# Redesigning a nanobody against a Bacteroidales ATP-binding protein

The target was an ATP-binding protein from Bacteroidales.

Target sequence: MRTRQLIDTNMPMFMNDTENLTAAQTAMLRAVADGEYRFNSIPVVRKYELGSAQTITRNKRMLTKRDFIEKEGNKYAFSDPIFELWFRREYC

Starting nanobody, numbered sequentially along its chain: EVQLVESGGGLVQPGRSLTLSCAASGFISSFDAVGWYRQAPGKQRELVAAIVEGRLHYADSVKGRFTISRDNAKNSIYLQMNSLRPEDTALYYCAALDLDEFTMYWGQGTQVTVSS

Here is the predicted structure of the unmutated complex.
Amino acid sequence: MRTRQLIDTNMPMFMNDTENLTAAQTAMLRAVADGEYRFNSIPVVRKYELGSAQTITRNKRMLTKRDFIEKEGNKYAFSDPIFELWFRREYC
Amino acid sequence: EVQLVESGGGLVQPGRSLTLSCAASGFISSFDAVGWYRQAPGKQRELVAAIVEGRLHYADSVKGRFTISRDNAKNSIYLQMNSLRPEDTALYYCAALDLDEFTMYWGQGTQVTVSS
């Protein structure tokens, strides 16, 4: 009975991870994928449409707390490099 | 269609070792990434170890204790788990990413329980 509830399909579980992200949260992940870390700089905010400073702070905190990204020195990286490969294909 | 089947889980005492195996029905060499995930009760799934385009990655909690490997001839992915701790208790899933088919394959999982 439990195996019937586990999806052993071609559908990526990563779609479930991203389905409730806002556009600004997804844009921040795209920025991280491009190596950006200064999310409040005018060029980065405009290029990715990251929103207000308050939105950027909230989304950075949320993506870190939910383990989409982690801080490495003064930069950010995806916590899961397999998810990163999938995300780049789907959203980038 | 690729199927992944895990084996090798079980109940072990702390400090012991286990080897998990993941057999693939397709060519493992065609995947862009392979890895092991785990999910403990009440926790989110986490990546344990991965081979991503030939590079090894480990979660901080398992570095130095776990080793991921693959054997292309046997179409298999392995996780050697040494110095097991109670916090390693989880359902362990094998996973593989095929970017050409834009597909992530998952096994059904094998339970590892580390308890006295």

All structures and outcomes here were predicted by computation, and none was measured.

## Tyrosine for Phe102

Tyrosine in place of Phe102, in the binder's CDR3 loop, ranked about the same as the starting design. Phenylalanine had rested against the target's Trp86, Arg89 and Glu90. Tyrosine, with its added hydroxyl, hydrogen-bonded to Trp86 and Glu90 but left Arg89, while binder Leu97 reached target Met11. The trade brought no net benefit, so the starting design remained the current lead.

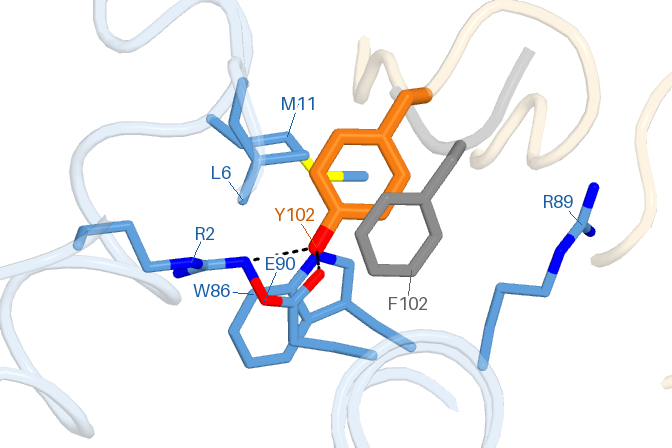
Tyrosine (orange) in place of Phe102 (gray), with target residues including Trp86, Arg89 and Glu90 in blue. The close-ups each come from a single predicted structure, whose polar contacts are dashed; the text goes by what most predictions agree on, which may be fewer bonds.

## Leucine for Gly35

Leucine in place of Gly35, in CDR1, ranked worse. Glycine had only grazed target Ile82, and the candidate could not be placed reliably on the target. There may have been no room for a branched side chain.

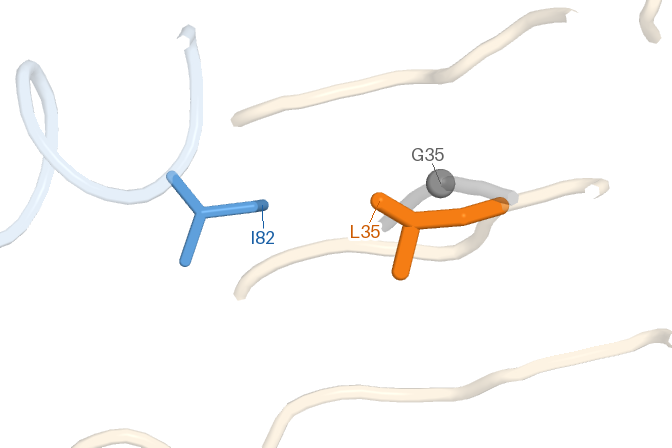
Leucine in place of Gly35, with target Ile82.

## Tyrosine for Leu99

With tyrosine in place of Leu99, in CDR3, the ranking hardly moved. Position 99 kept its packing and backbone hydrogen bond with target Arg89 and added target Leu85. Elsewhere, binder Trp106 gained target Phe14, while binder Leu97 lost target Trp86.

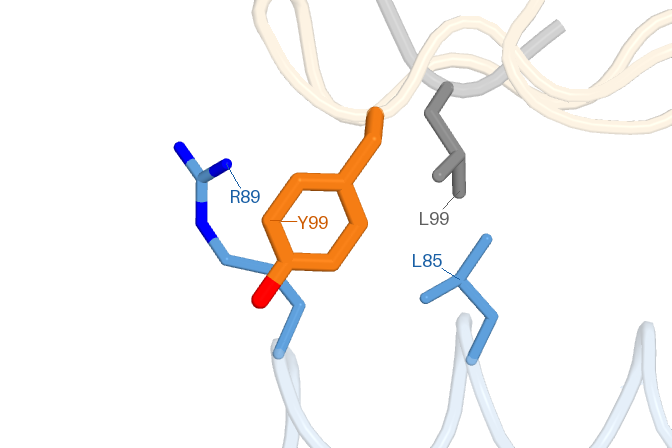
Tyrosine in place of Leu99, with target Leu85 and Arg89.

## Glutamate for His57, glutamine for Leu99

Glutamate in place of His57, in CDR2, together with glutamine in place of Leu99, ranked worse. The original residues had lain against target Pro81 and Arg89, respectively, and the candidate had no dependable binding arrangement. Strongly polar side chains may have suited those packing roles poorly, though either change could have been responsible.

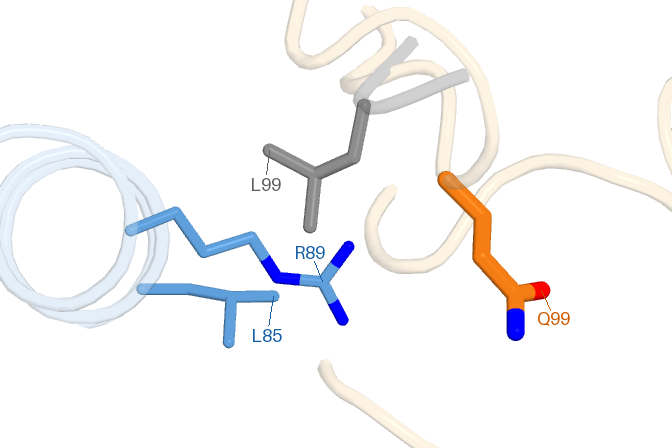
Glutamine in place of Leu99, with target Leu85 and Arg89.

## Alanine for His57, valine for Phe102

A candidate with alanine in place of His57 and valine in place of Phe102 ranked level with the current lead. Alanine only brushed target Pro81, and valine held target Arg89 without reaching Trp86 or Glu90. The binder shifted, bringing its Glu53 against target Leu85. Neither original ring appeared essential.

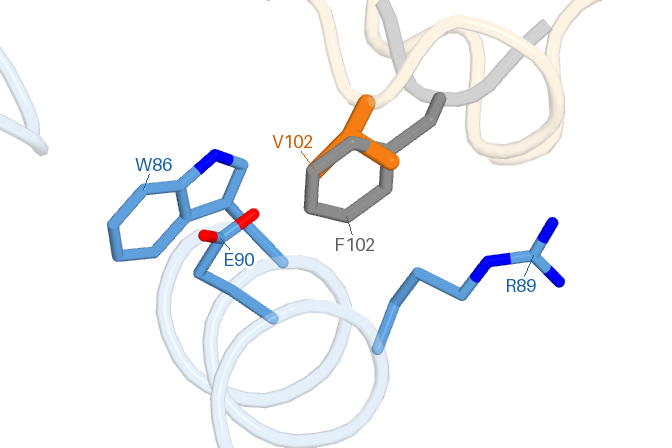
Valine in place of Phe102, with target Trp86, Arg89 and Glu90.

## Isoleucine for Val52

Isoleucine in place of Val52, in CDR2, made little difference to the ranking. The longer side chain stayed on target Pro81 and exchanged Leu85 for Ile82, which the binder's framework Leu47 also reached. This looked like a reshuffling within one hydrophobic patch.

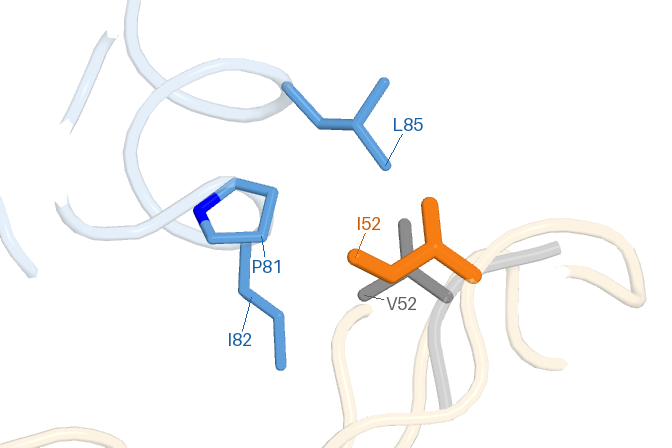
Isoleucine in place of Val52, with target Pro81, Ile82 and Leu85.

## Valine for Leu99

Valine in place of Leu99 ranked on a par with the current lead. Like tyrosine, it met target Leu85 and Arg89 and preserved the hydrogen bond to Arg89. That bond used the backbone, which may explain why such different side chains could support it.

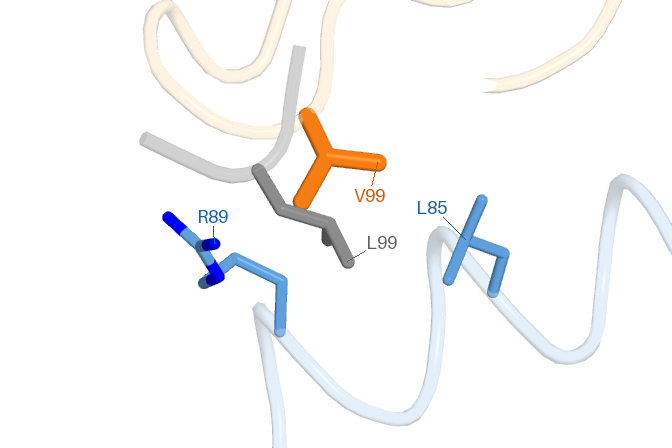
Valine in place of Leu99, with target Leu85 and Arg89.

## Glutamate for Asp100, tryptophan for Tyr105

Glutamate in place of Asp100 and tryptophan in place of Tyr105, both in CDR3, left the ranking essentially unchanged. Aspartate's marginal contact with target Arg89 disappeared, and neither aromatic residue at 105 engaged the target consistently. Binder Trp106 picked up target Asn10, to no evident advantage.

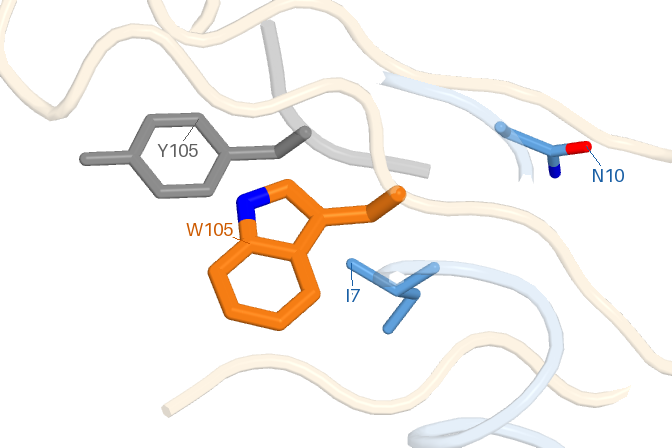
Tryptophan in place of Tyr105, with target Ile7 and Asn10.

## Tyrosine for Thr103

Tyrosine in place of Thr103, in CDR3, roughly tied with the current lead, still the starting design. It retained threonine's packing against target Asn10 and added a hydrogen bond there. Such a bond can be worth little when both partners must give up water to form it.

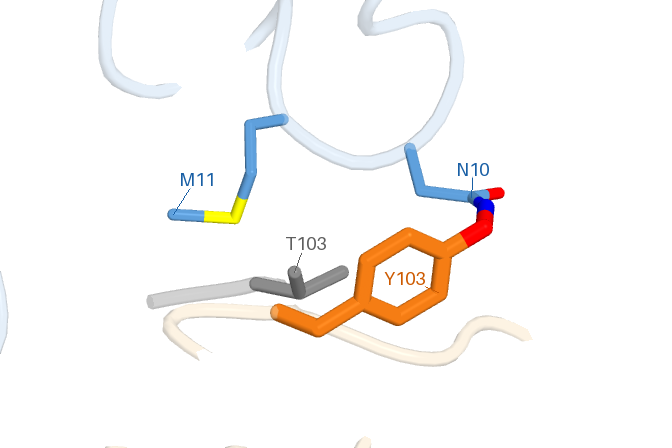
Tyrosine in place of Thr103, with target Asn10 and Met11.

## Arginine for Glu101, alanine for Thr103

Arginine in place of Glu101 and alanine in place of Thr103, both in CDR3, ranked better, and this candidate became the current lead. Glutamate had made no lasting contact, and arginine only skimmed target Arg4. Alanine gave up target Asn10, while binder Glu53 settled against target Leu85. These contacts did not readily explain the gain, and the charge reversal could not be separated from the smaller side chain.

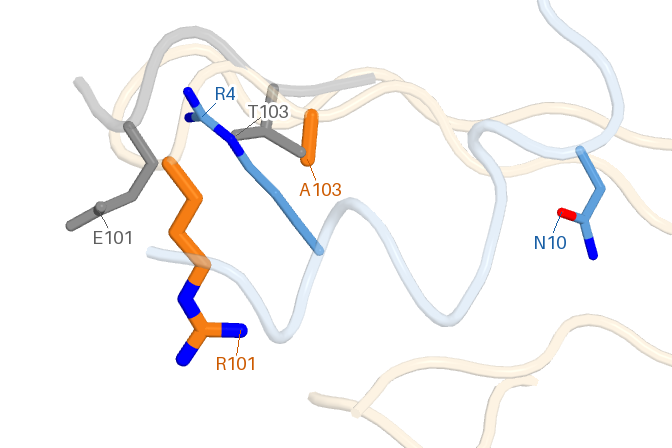
Arginine in place of Glu101 and alanine in place of Thr103, with target Arg4 and Asn10.

## Glutamate for Asp32, leucine for Val52

Combining glutamate in place of Asp32, in CDR1, with leucine in place of Val52 ranked neither better nor worse. Both acids at 32 sat at the fringe of target Leu85. Leucine kept target Pro81 and added Ile82, much as isoleucine had. The binder's Tyr37 and Leu47 gained packing, but its Glu53 and Leu97 lost some.

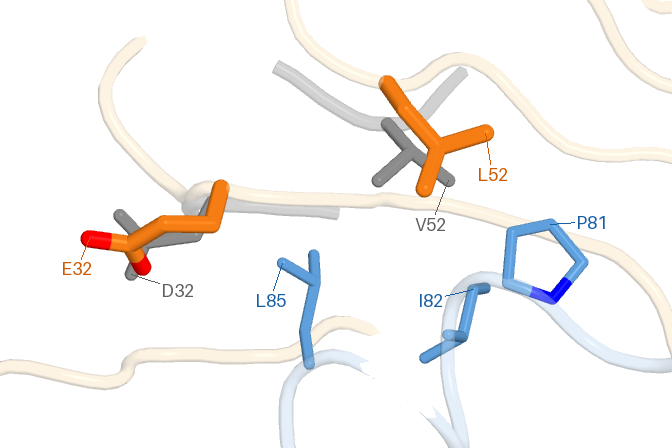
Glutamate in place of Asp32 and leucine in place of Val52, with target Pro81, Ile82 and Leu85.

## Leucine for Ala33, asparagine for Ala103

Leucine in place of Ala33, in CDR1, plus asparagine in place of Ala103 ranked far worse. No trustworthy complex emerged. Ala33 had sat directly against target Ile82, whereas Ala103 had no regular partner, so crowding at 33 seemed the likelier cause, although it was not tested alone.

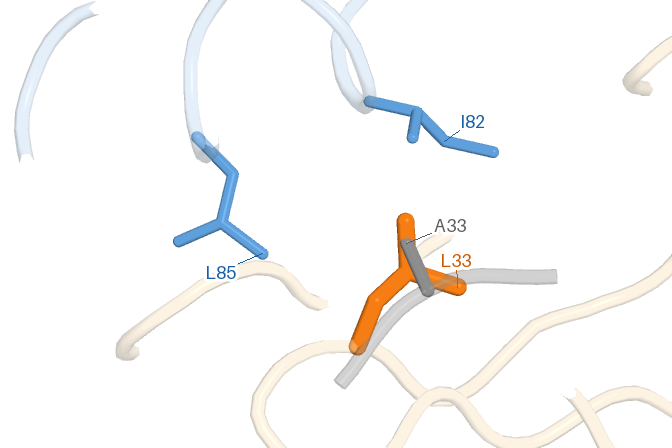
Leucine in place of Ala33, with target Ile82 and Leu85.

## Glycine for Met104

Glycine in place of Met104, in CDR3, ranked better and was carried forward. Methionine had packed against target Phe14 and Ile82, while glycine made only glancing contact with target Met11 and Met13.

The binder shifted, however. Its Tyr37 reached target Phe14, its Leu99 reached target Met11, and its Trp106 hydrogen-bonded to the backbone of target Met13. In exchange, binder Arg45, Glu53 and Phe102 let go of target Met13, Leu85 and Glu90, respectively. Removing the side chain, or freeing the backbone, probably let the surrounding residues settle more favorably.

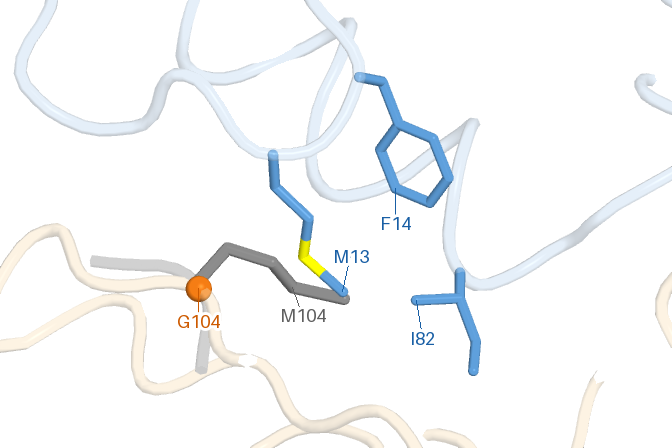
Glycine in place of Met104, with target Met13, Phe14 and Ile82.

## Tryptophan for Val52, isoleucine for His57

With tryptophan in place of Val52 and isoleucine in place of His57, the candidate ranked far worse. Both original residues had leaned on target Pro81, and the altered binder found no convincing placement. Since position 52 had accepted isoleucine and leucine, tryptophan's bulk was a plausible cause, but the change at 57 may have contributed.

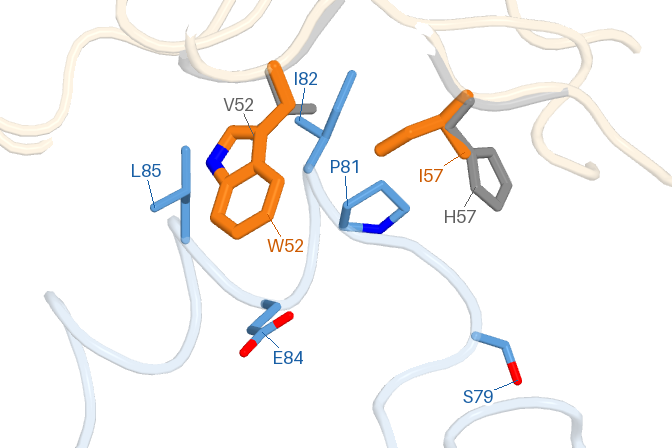
Tryptophan in place of Val52 and isoleucine in place of His57, laid onto the earlier design's pose, with target Pro81, Ile82 and Leu85.

## Asparagine for Phe102, glutamate for Tyr105

Asparagine in place of Phe102, paired with glutamate in place of Tyr105, ranked better, and both joined the current lead. In the shifted complex, phenylalanine had lain against target Asn10 and Arg89. Asparagine kept Asn10 and hydrogen-bonded to Arg89, a natural partner for an amide oxygen. Position 105 stayed at the edge of target Met13. The new bond offered one explanation, though glutamate's charge could also have mattered.

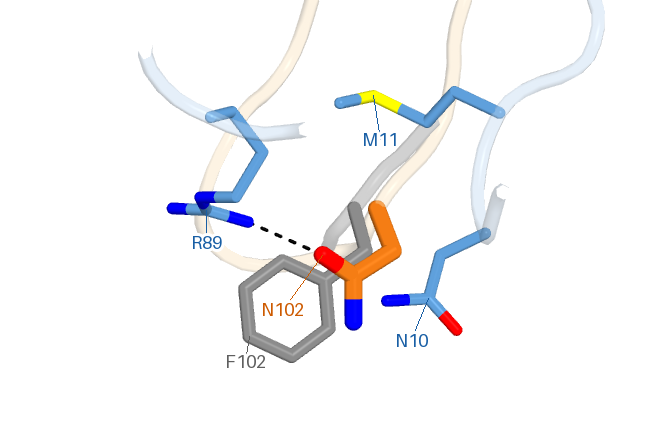
Asparagine in place of Phe102, with target Asn10, Met11 and Arg89.

## Tryptophan for Leu99, aspartate for Asn102

Tryptophan in place of Leu99 and aspartate in place of Asn102 ranked far worse. Tryptophan still met target Leu85 and Arg89 but lost Met11 and the backbone hydrogen bond to Arg89. Aspartate held neither target Asn10 nor Arg89, despite a charge that might have attracted arginine. Either change could have unsettled the loop.

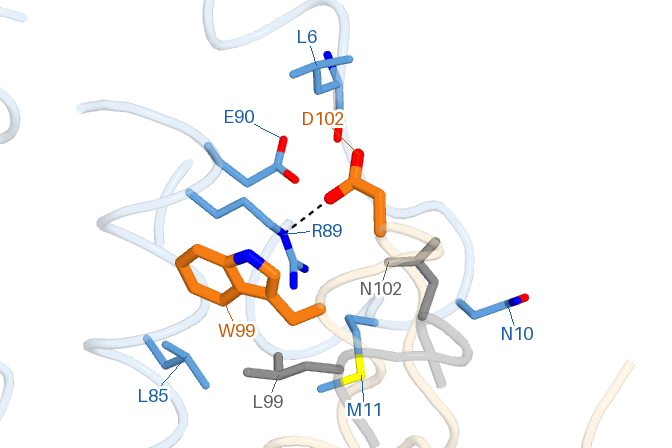
Tryptophan in place of Leu99 and aspartate in place of Asn102, with target Asn10, Met11, Leu85 and Arg89.

## Glutamate for Val34, proline for Leu97

The candidate carrying glutamate in place of Val34, in CDR1, and proline in place of Leu97, in CDR3, ranked far worse. Position 34 remained marginal to target Ile82. Proline kept target Met11 but traded Leu85 and Trp86 for Met13 and Ile82. Binder Tyr37 and Arg45 lost target Phe14, and binder Asn102 lost target Asn10.

New contacts, including a salt bridge from binder Asp100 to target Arg89, did not compensate. Proline may have distorted the loop, or glutamate may have disturbed a position that usually faces the nanobody's core.

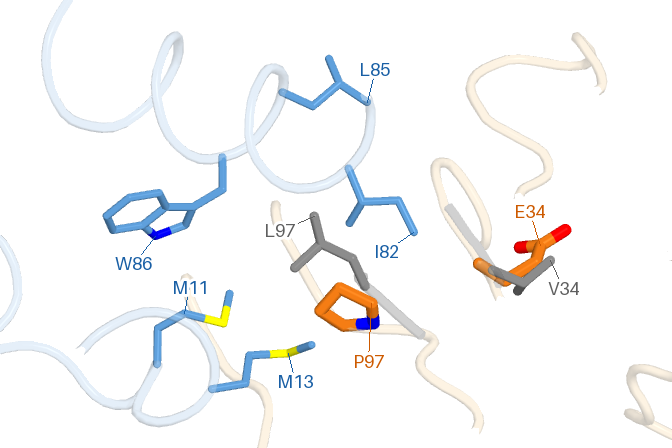
Glutamate in place of Val34 and proline in place of Leu97, with target Met11, Met13, Ile82, Leu85 and Trp86.

## Phenylalanine for Asn102, methionine for Gly104

Restoring phenylalanine in place of Asn102 and methionine in place of Gly104 ranked far worse. Both recovered their starting contacts, phenylalanine with target Trp86, Arg89 and Glu90, and methionine with target Phe14 and Ile82. Binder Tyr37 and Arg45 came off Phe14, however, and binder Trp106 lost its bond to target Met13. This fitted the idea that methionine kept the framework from a more favorable seat, although position 102 changed too.

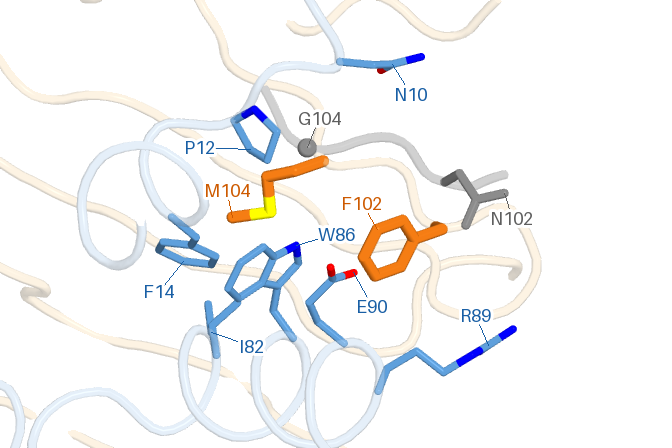
Phenylalanine in place of Asn102 and methionine in place of Gly104, with target Phe14, Ile82, Trp86, Arg89 and Glu90.

## Valine for Leu97, glutamine for Asn102

Valine in place of Leu97 alongside glutamine in place of Asn102 ranked worse. The shorter valine kept target Met11 and Leu85 but exchanged Trp86 for Met13. The longer glutamine stayed on target Asn10 without bonding to Arg89, and binder Tyr37 lost target Phe14. Both changes conserved the chemistry, suggesting that reach mattered at one position or both.

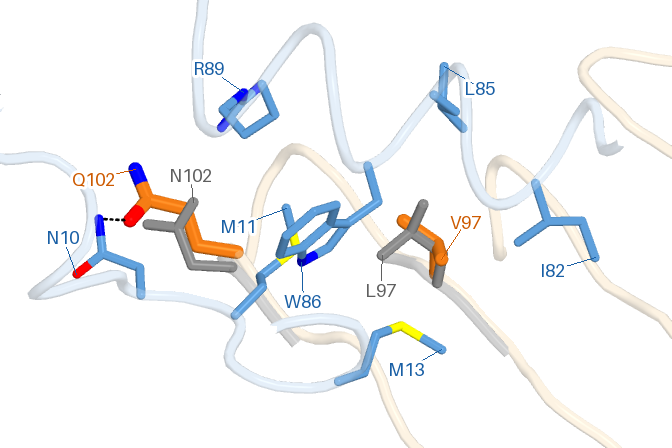
Valine in place of Leu97 and glutamine in place of Asn102, with target Asn10, Met11, Leu85, Trp86 and Arg89.

## The final design

The best design carried arginine in place of Glu101, asparagine in place of Phe102, alanine in place of Thr103, glycine in place of Met104 and glutamate in place of Tyr105. It ranked far better than the start, and its interface was predicted with confidence.

Final sequence: EVQLVESGGGLVQPGRSLTLSCAASGFISSFDAVGWYRQAPGKQRELVAAIVEGRLHYADSVKGRFTISRDNAKNSIYLQMNSLRPEDTALYYCAALDLDRNAGEWGQGTQVTVSS

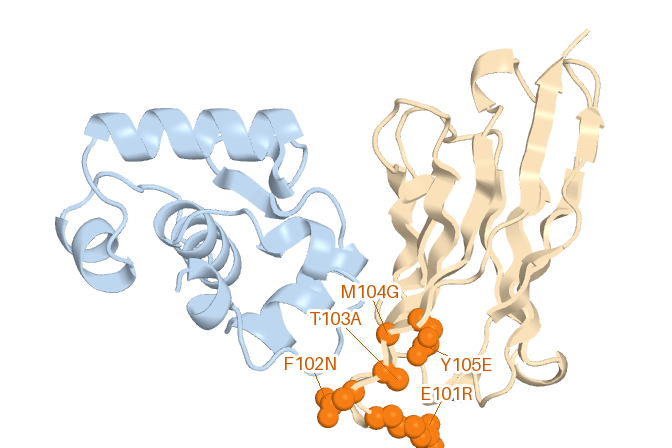
The whole final complex, with the target pale blue, the binder pale orange and side chains that differ from the start as orange spheres.

## What this target wants from a binder

The predictions favored compact packing around target Pro81 and Ile82. Binder Ala33 and Ala50 met Ile82, while binder Leu47, Val52 and His57 covered Pro81. The framework supplied polar anchors: binder Tyr37 hydrogen-bonded to target Asp80, binder Arg45 formed a salt bridge with target Asp17, and binder Trp106 bonded to the backbone of target Met13. These anchors also packed against target Phe14.

In CDR3, the favored arrangement had leucines at 97 and 99 on the hydrophobic surface formed by target Met11, Leu85 and Trp86. Target Arg89 was held by a backbone hydrogen bond at binder position 99 and by a short, neutral amide at 102. Glycine at 104 was the only change that improved the ranking by itself, apparently by making room. Binder Arg101, Asn102, Ala103 and Glu105 arrived in pairs, so their individual worth remained uncertain.

The predictions argued against leucine at binder position 35. Less directly, because the changes were paired, they disfavored added bulk at 33, tryptophan at 52 or 99, glutamate at 34 or 57, and replacing Leu97 or Asn102 once the loop had settled. Extra contacts alone often achieved nothing, and the computed results favored letting the whole binding face sit well over enlarging individual side chains.